A binder for this site on the probable 3-mercaptopyruvate sulfurtransferase Tum1 of Schizosaccharomyces pombe has to suit two kinds of surface at once. Nonpolar side chains lie beside loops that mix acids, bases and exposed backbone, and covering such polar groups costs them their contact with water.

The target sequence is: MFSVGKKISFILPIKGVLQKLKDNAQKTVLLDATWYLPTDTKNGKKEYLESRLPGAQYFDIDEAKDHKNPLPHMLPPADEFASYVGKLGIDRNTNVIIYDRKGFFSSPRVFWTFKVFGHEHVFLFPNAFNAWKTEGLELETGEPRTPKPVVYEGAKLNKDLVASFDDIVKVIESPDAAGVHIVDARAHERFLGNVPESRPGLASGHIPTSINIPFTETTAAGITAPKPEEDLEKVFSSHGLTDKSVPIITSCGSGVTASVLFAALKECGFKDVRVYDESWSGYGKRANEDSSLLATGP

The starting design, a helical minibinder of 81 residues, is: DLTEVEKYIVMAYWLFLKAEGYLENGMYDAALEMVNLALKYAHRAHELSKKYGHTDLAEEAKRLIEEIEKLLQEIEDAMQS

Predicted complex (target, then binder):
């Protein structure tokens, strides 16, 4: 007798995580993707070194990046991604379950990174530490361990999941013909241009034609988990996003919270979603030098 | 849908695999921590399965306890050599 399961979601509650471990413990890796804004007093790697879900490896978005690019958190080359995750014991067939301590903040960025390089067995575990504690399960402490490295083969950048600056320019130059929604995950006051950006040299405002959906509209209990799918659909439809086939490009400050919107949109069945990896960190510099690239206000 | 008993069996097995990996790498303190936690969960599963009358799960938990105890002995032997 084969069970007919519910809709298969890449966002797993703790029972889904335990089911993955039951089905294939030997080919499953837990990733701690905890990251905080540079202005935060907390440090994700320090917290990982103190405690973690048992056996979890740390994925450092500030280390697994394009080191030749001065912009923050830019995707690494495919071969460097492969080398990085291979050192974490991850090959192409590994089930990767990603959490972060804030709940649903930086883990979607790592989820997106795996999807970009063609890794299909990747999942998100929101609210992980609270769920673990509620189930009566203990954390691992002491010095973390490095697993035996494996070879990761077949990493190749999927351009269908990444937007470039040129892609943005095509949209703003011909918005009706492009038929693409640009969605900005930043706080509303940053979108409006009412506050300065924390990074120097960035214009205050947004990409012309873009709409603002601050990523916290898609989360519950602050940023501990995504909203349920039906509530997410209400959020998106209230912003005019109802046609699941229309292309969407998400943006933010540096690509982290744009990936929260990416995950939320994919959960709701939107078919064509890309992340603008440079986000405001790259775009805002150009807009500071060319006012035709800048919009402010509603 | 996982039961409470199955939860502890799954976790005990997960930790057993981690302990084996740490032993292979010569990380004896980490292996000991993981194997002891695995044993705790396996015993919890065994106790609950008997309490709830889940005979098949009780046998699975018992087999797992035996495997975990073998690993614990291997770790202790390695630490003393």
């Amino acid at each position: 007798m084969f069970s007919v399961g519910k809709k298969i979601s890449f966002i797993l509650p703790i029972k889904g995580v335990l089911q993955k471990l039951k089905d294939n413990a030997q080919k499953t890796v837990l990733l701690d993707a905890t990251w905080y804004l540079p202005t935060d007093t907390k440090n994700g790697k320090k917290e990982y070194l103190e405690s973690r879900l048992p056996g979890a490896q740390y994925f450092d978005i500030d280390e697994a990046k394009d080191h030749k690019n001065p912009l923050p958190h830019m995707l690494p080359p495919a071969d460097e991604f492969a080398s990085y995750v291979g050192k974490l014991g991850i090959d192409r067939n590994t089930n990767v379950i990603i959490y972060d301590r804030k709940g649903f903040f930086s883990s979607p960025r790592v989820f997106w990174t795996f999807k970009v390089f063609g890794h299909e067995h990747v999942f998100l575990f929101p609210n992980a530490f609270n769920a673990w504690k509620t189930e009566g399960l203990e954390l691992e402490t002491g010095e973390p361990r490095t697993p035996k490295p494996v070879v990761y083969e077949g990493a190749k950048l999927n351009k269908d999941l990444v937007a470039s600056f040129d892609d943005i320019v095509k949209v703003i130059e011909s918005p009706d013909a492009a038929g693409v929604h640009i969605v900005d995950a930043r706080a509303h006051e940053r979108f409006l241009g009412n506050v300065p950006e924390s990074r120097p040299g960035l214009a205050s405002g947004h990409i012309p034609t873009s709409i603002n959906i601050p990523f916290t509209e898609t989360t519950a209990a602050g940023i501990t988990a995504p909203k349920p799918e039906e509530d997410l659909e209400k959020v998106f439809s209230s912003h005019g996003l109802t046609d699941k086939s229309v292309p969407i490009i998400t943006s933010c400050g540096s690509g982290v919270t744009a990936s929260v919107l990416f995950a939320a949109l994919k959960e709701c069945g939107f078919k064509d979603v890309r992340v603008y990896d440079e986000s405001w960190s790259g775009y805002g510099k150009r807009a500071n030098e060319d006012s035709s690239l800048l919009a402010t206000g509603p | 849908d996982l039961t409470e008993v199955e939860k502890y069996i799954v976790m005990a097995y997960w930790l057993f695999l981690k302990a084996e990996g740490y032993l292979e790498n010569g990380m004896y303190d980490a292996a000991l921590e993981m194997v002891n936690l695995a044993l705790k969960y396996a015993h919890r599963a065994h106790e609950l399965s008997k309490k709830y009358g889940h005979t098949d799960l009780a046998e699975e938990a018992k087999r797992l306890i035996e495997e975990i105890e073998k690993l614990l002995q291997e770790i202790e032997d390695a630490m003393q050599s």

Every structure and every effect on binding described here is computed, not measured. Each round applies one or more swaps to the parent, the best design so far.

In round 1, when G21Q is applied, binding should stay about the same. Gly21, on binder helix 1, has no lasting contact with the target, while glutamine reaches target Arg145. The added packing brings no clear benefit, and the parent stays.

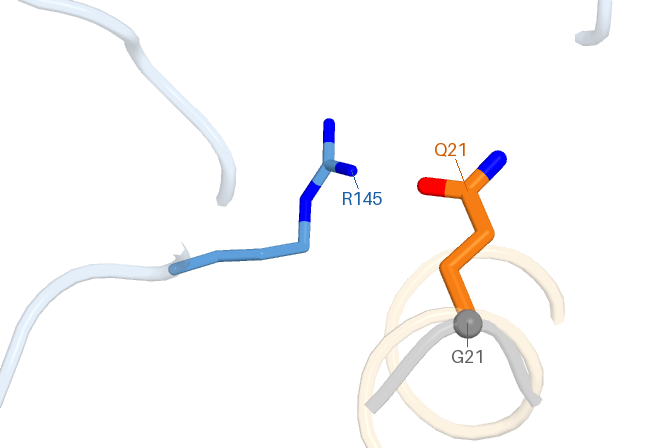
G21Q beside target Arg145, with the old side chain in gray, the new one in orange and target residues in blue. Dashes in these pictures mark polar contacts in a single prediction; the text goes by what most predictions agree on, which may be fewer bonds.

In round 2, variant Y22Q shows a large loss of predicted affinity. Binder Tyr22 lies against target Arg145, and with glutamine there the binder cannot be placed reliably. An aromatic ring probably offers arginine a broad face that a small amide cannot. Tyr22 stays.

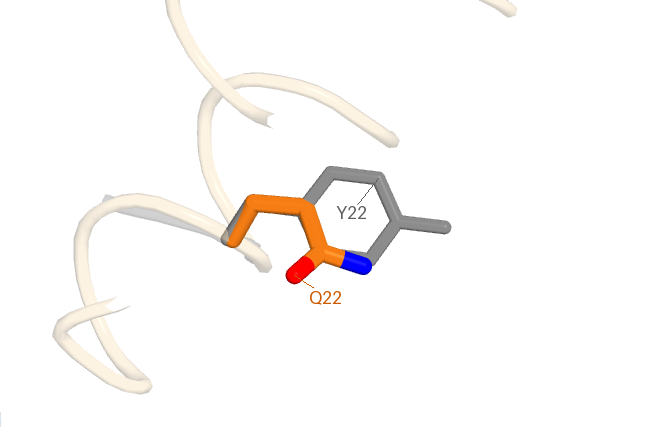
Y22Q, with the old binder laid onto the new pose and no target residue near enough to draw.

In round 3, the G21E variant outperforms the parent in predicted binding. Neither glycine nor glutamate holds a steady target contact, so the contacts do not explain the gain. Glutamate may stabilize the helix, but glutamine should too, which hints at a role for charge. G21E is carried forward.

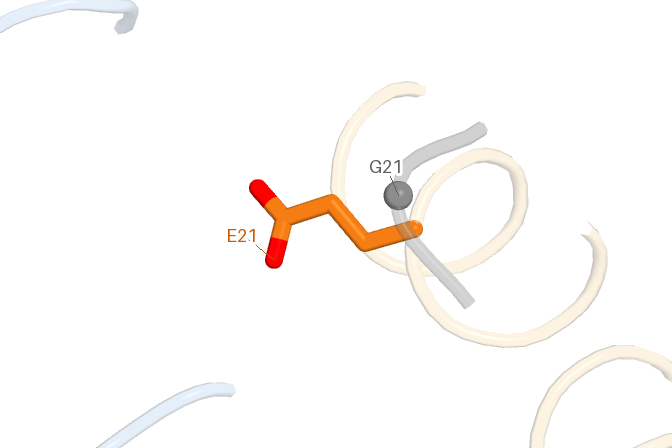
G21E, with no target residue near enough to draw.

In round 4, when V10I+N25E is applied, binding should strengthen. On helix 1, Ile10 keeps valine's contacts with target Leu21 and Lys22 and also reaches target Leu18. Binder Glu25 forms a salt bridge with target Arg145, where asparagine only packed, and binder Glu21 now pairs with that arginine too. Fuller nonpolar packing and charge pairing may both contribute, and both swaps enter the parent.

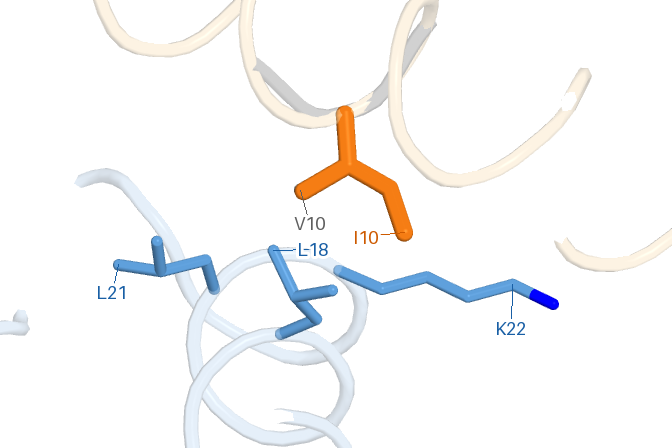
V10I beside target Leu18, Leu21 and Lys22.

In round 5, variant K18S+Y41I suffers a steep drop in predicted affinity. In the parent, Lys18 on helix 1 sits near the like charge of target Arg145, while Tyr41 on helix 2 covers target Leu137 and hydrogen-bonds to the backbone of target Glu138. The variant has no reliable pose. Isoleucine cannot make tyrosine's hydrogen bond, but this round does not separate the swaps, and both are dropped.

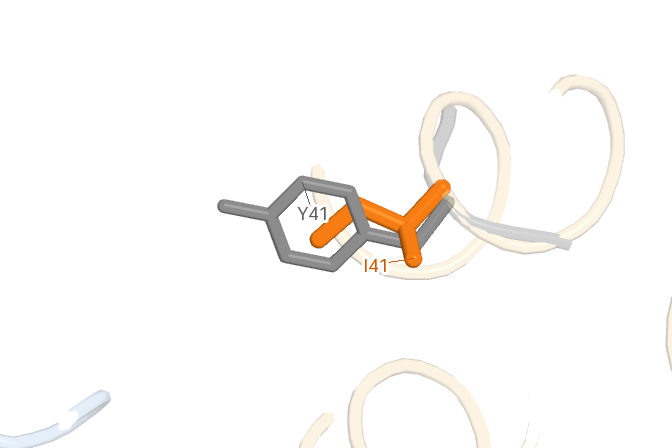
Y41I, with the old binder laid onto the new pose and no target residue in drawing range.

In round 6, the K7N+E25N variant falls far below the parent in predicted binding. Lys7, on binder helix 1, rests against target Leu18 and holds target Glu135 by a salt bridge and a backbone hydrogen bond. Asn7 keeps none of this. The binder adopts a different pose, in which position 25 leaves target Arg145 and only grazes target Glu217. Lost charge pairing at either position could be responsible, and the parent stays.

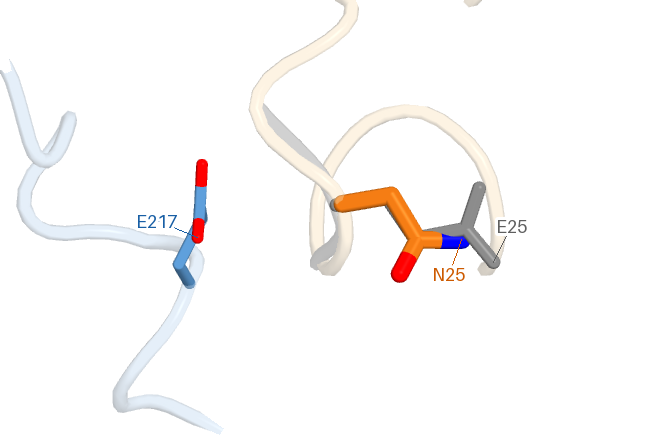
E25N near target Glu217, with the old binder laid onto the new pose.

In round 7, when Y41A is applied, binding should weaken greatly. Alanine removes the ring that covers target Leu137 and the hydroxyl available to the backbone of target Glu138, and no dependable pose remains. This single swap shows that Tyr41 matters, and suggests that its loss could suffice to explain round 5. Tyr41 stays.

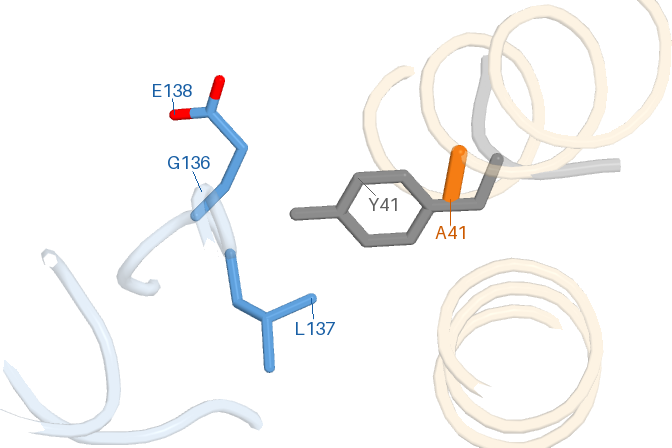
Y41A beside target Gly136, Leu137 and Glu138.

In round 8, variant K18Q+E21D is about level with the parent in predicted affinity. Binder Gln18 removes the positive charge near target Arg145 and touches target Gly55, while binder Asp21 keeps glutamate's packing and salt bridge with Arg145. Either acid seems able to serve, although opposing effects of the swaps could be cancelling. Neither is kept.

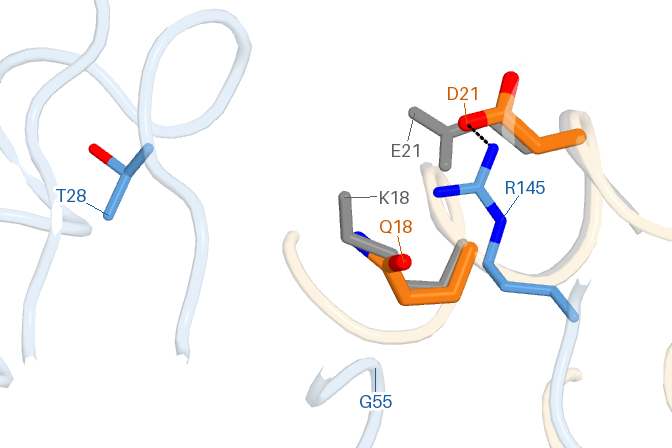
K18Q+E21D with target Thr28, Gly55 and Arg145.

In round 9, the I10Q+E25N variant is predicted to bind far more weakly than the parent. Gln10 loses isoleucine's contacts with target Leu18, Leu21 and Lys22. The pose changes, and Asn25 merely brushes target Glu217, with the salt bridge to Arg145 gone. A polar amide probably suits the leucine patch poorly, but its effect cannot be separated from that of E25N. The parent stays.

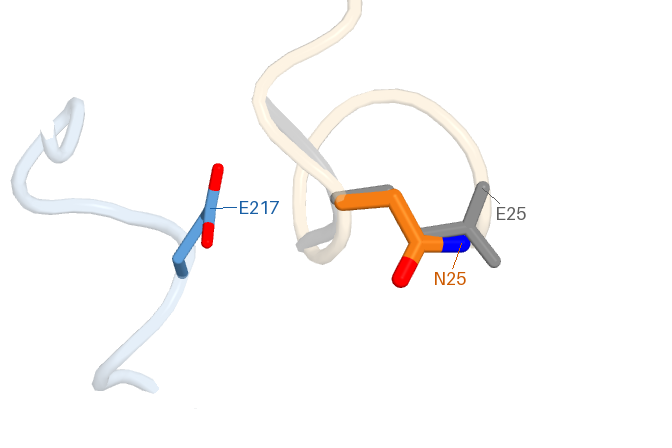
E25N and target Glu217, with the old binder superimposed on the new pose.

In round 10, when K18L+A30R is applied, binding should tighten. Binder Leu18 replaces a like-charge encounter with target Arg145 by packing against target Pro54, Gly55 and Arg145. On helix 2, Ala30 hardly reaches target Glu143, whereas Arg30 forms a salt bridge with target Glu140 and hydrogen-bonds to the target backbone at Thr141 and Glu143. Arginine's length and multiple donors appear to suit this loop, despite the nearby positive charge of target Arg52. Neither swap can be credited alone, and both are carried forward.

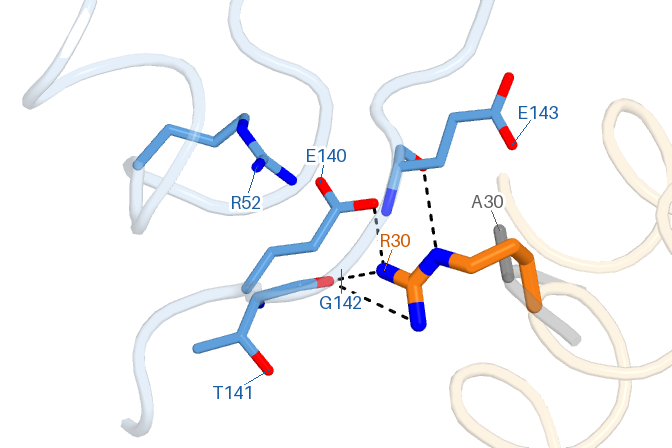
A30R among target Arg52, Glu140, Thr141, Gly142 and Glu143.

In round 11, variant Y22K brings a large predicted affinity loss. Binder Tyr22 now hydrogen-bonds to target Glu140 and to the backbone of target Arg145. Lysine still lies against Arg145 and finds the target backbone at Glu143 and Pro144, but Glu140 loses both the tyrosine bond and its salt bridge with binder Arg30. Together with Y22Q, this suggests that flexible polar chains cannot replace the ring and its hydroxyl. The swap is dropped.

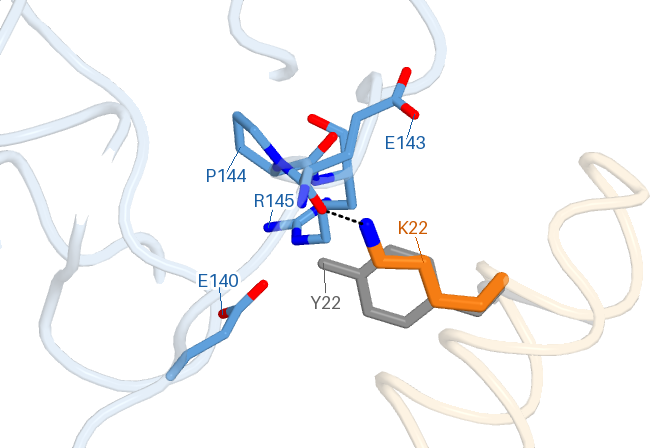
Y22K with target Glu140, Glu143, Pro144 and Arg145.

In round 12, the E33Q variant roughly matches the parent in predicted binding. Position 33 on binder helix 2 only skims target Thr141, whether as acid or amide, so its charge probably matters little. The parent keeps Glu33.

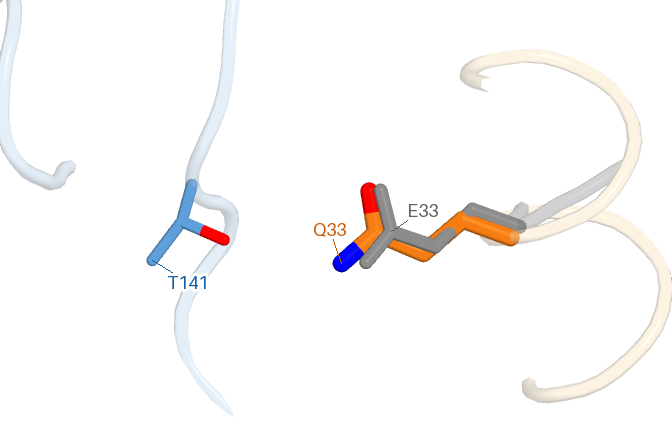
E33Q beside target Thr141.

In round 13, when M27Q is applied, binding should weaken. Met27, in the binder's loop, leans on target Glu143, and glutamine trades this for a hydrogen bond to the backbone of target Thr146. Binder Trp14 and Tyr22 also lose their bonds to the target backbone, so the new bond apparently does not repay what is lost. The parent stays.

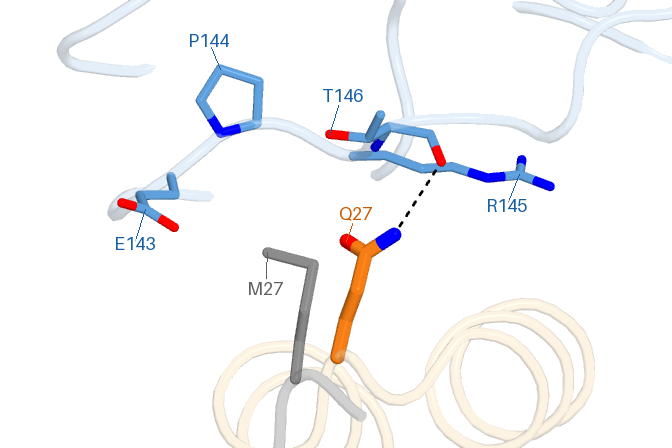
M27Q with target Glu143, Pro144, Arg145 and Thr146.

In round 14, variant M27K yields a gain in predicted affinity. Lysine preserves methionine's packing against target Glu143, adds a salt bridge to it, and hydrogen-bonds to target Thr146 and the backbone of target Pro144. Its hydrocarbon stem seems to stand in for methionine while its charged tip serves the surrounding oxygens. M27K joins the parent.

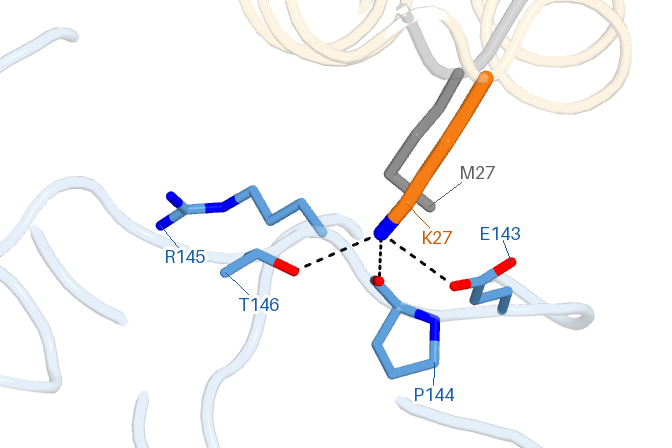
M27K with target Glu143, Pro144, Arg145 and Thr146.

In round 15, the K27N variant underperforms the parent in predicted binding. Asparagine scarcely reaches target Glu143 and gives up lysine's salt bridge and hydrogen bonds, while binder Arg30 loses its pairing with target Glu140. With glutamine also faring poorly, position 27 appears to reward a long nonpolar stem, preferably ending in a positive charge. Lys27 stays.

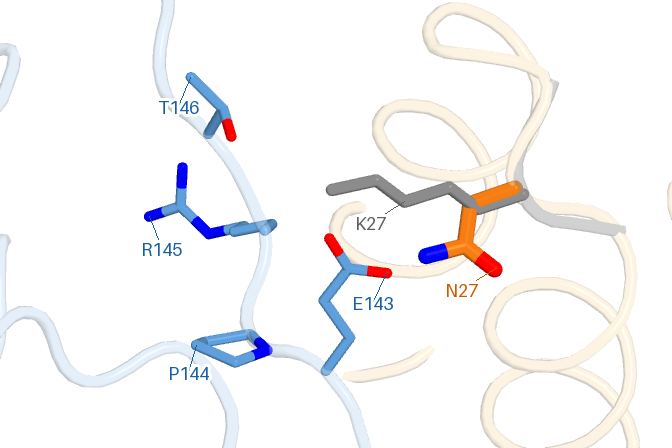
K27N with target Glu143, Pro144, Arg145 and Thr146.

The best design overall is that of round 14, which carries V10I+K18L+G21E+N25E+M27K+A30R. It ranks far above the start in predicted binding, and its interface is modelled with confidence.

Its sequence is: DLTEVEKYIIMAYWLFLLAEEYLEEGKYDRALEMVNLALKYAHRAHELSKKYGHTDLAEEAKRLIEEIEKLLQEIEDAMQS

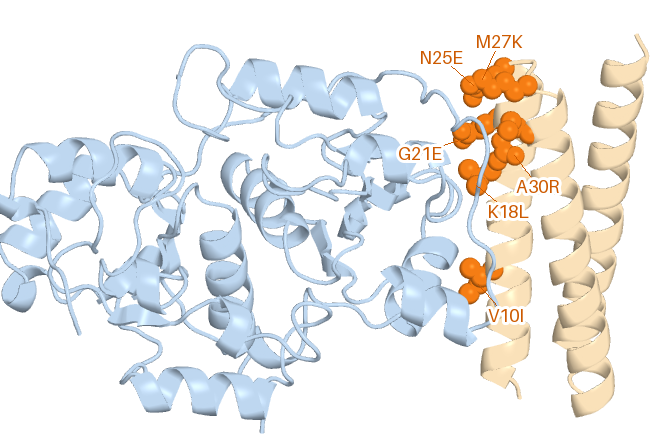
The final complex, with the target in pale blue, the binder in pale orange and side chains that differ from the start as orange spheres.

For this target, the predictions favor a nonpolar face on binder helix 1. Ile10 and Met11 cover target Leu18 and its neighbors, Trp14 meets target Leu21 and bonds to the backbone of target Pro54, and binder Leu15 and Leu18 lie against that proline. Met11, Trp14 and Leu15 are never varied, so their role rests on modelled contacts alone. The clearest evidence supports two binder tyrosines, each combining packing with hydrogen bonding: Tyr22 at target Glu140 and Arg145, and Tyr41 at target Leu137 and Glu138.

Around these, the predictions favor complementary charges. Long basic side chains at binder positions 7, 27 and 30 pair with target Glu135, Glu143 and Glu140, respectively. An acid at binder position 21 meets target Arg145, while binder Glu25 ends up against target Thr146. The predictions disfavor replacing either tyrosine, placing a neutral amide at position 27, and combining Asn25 with an amide at position 7 or 10.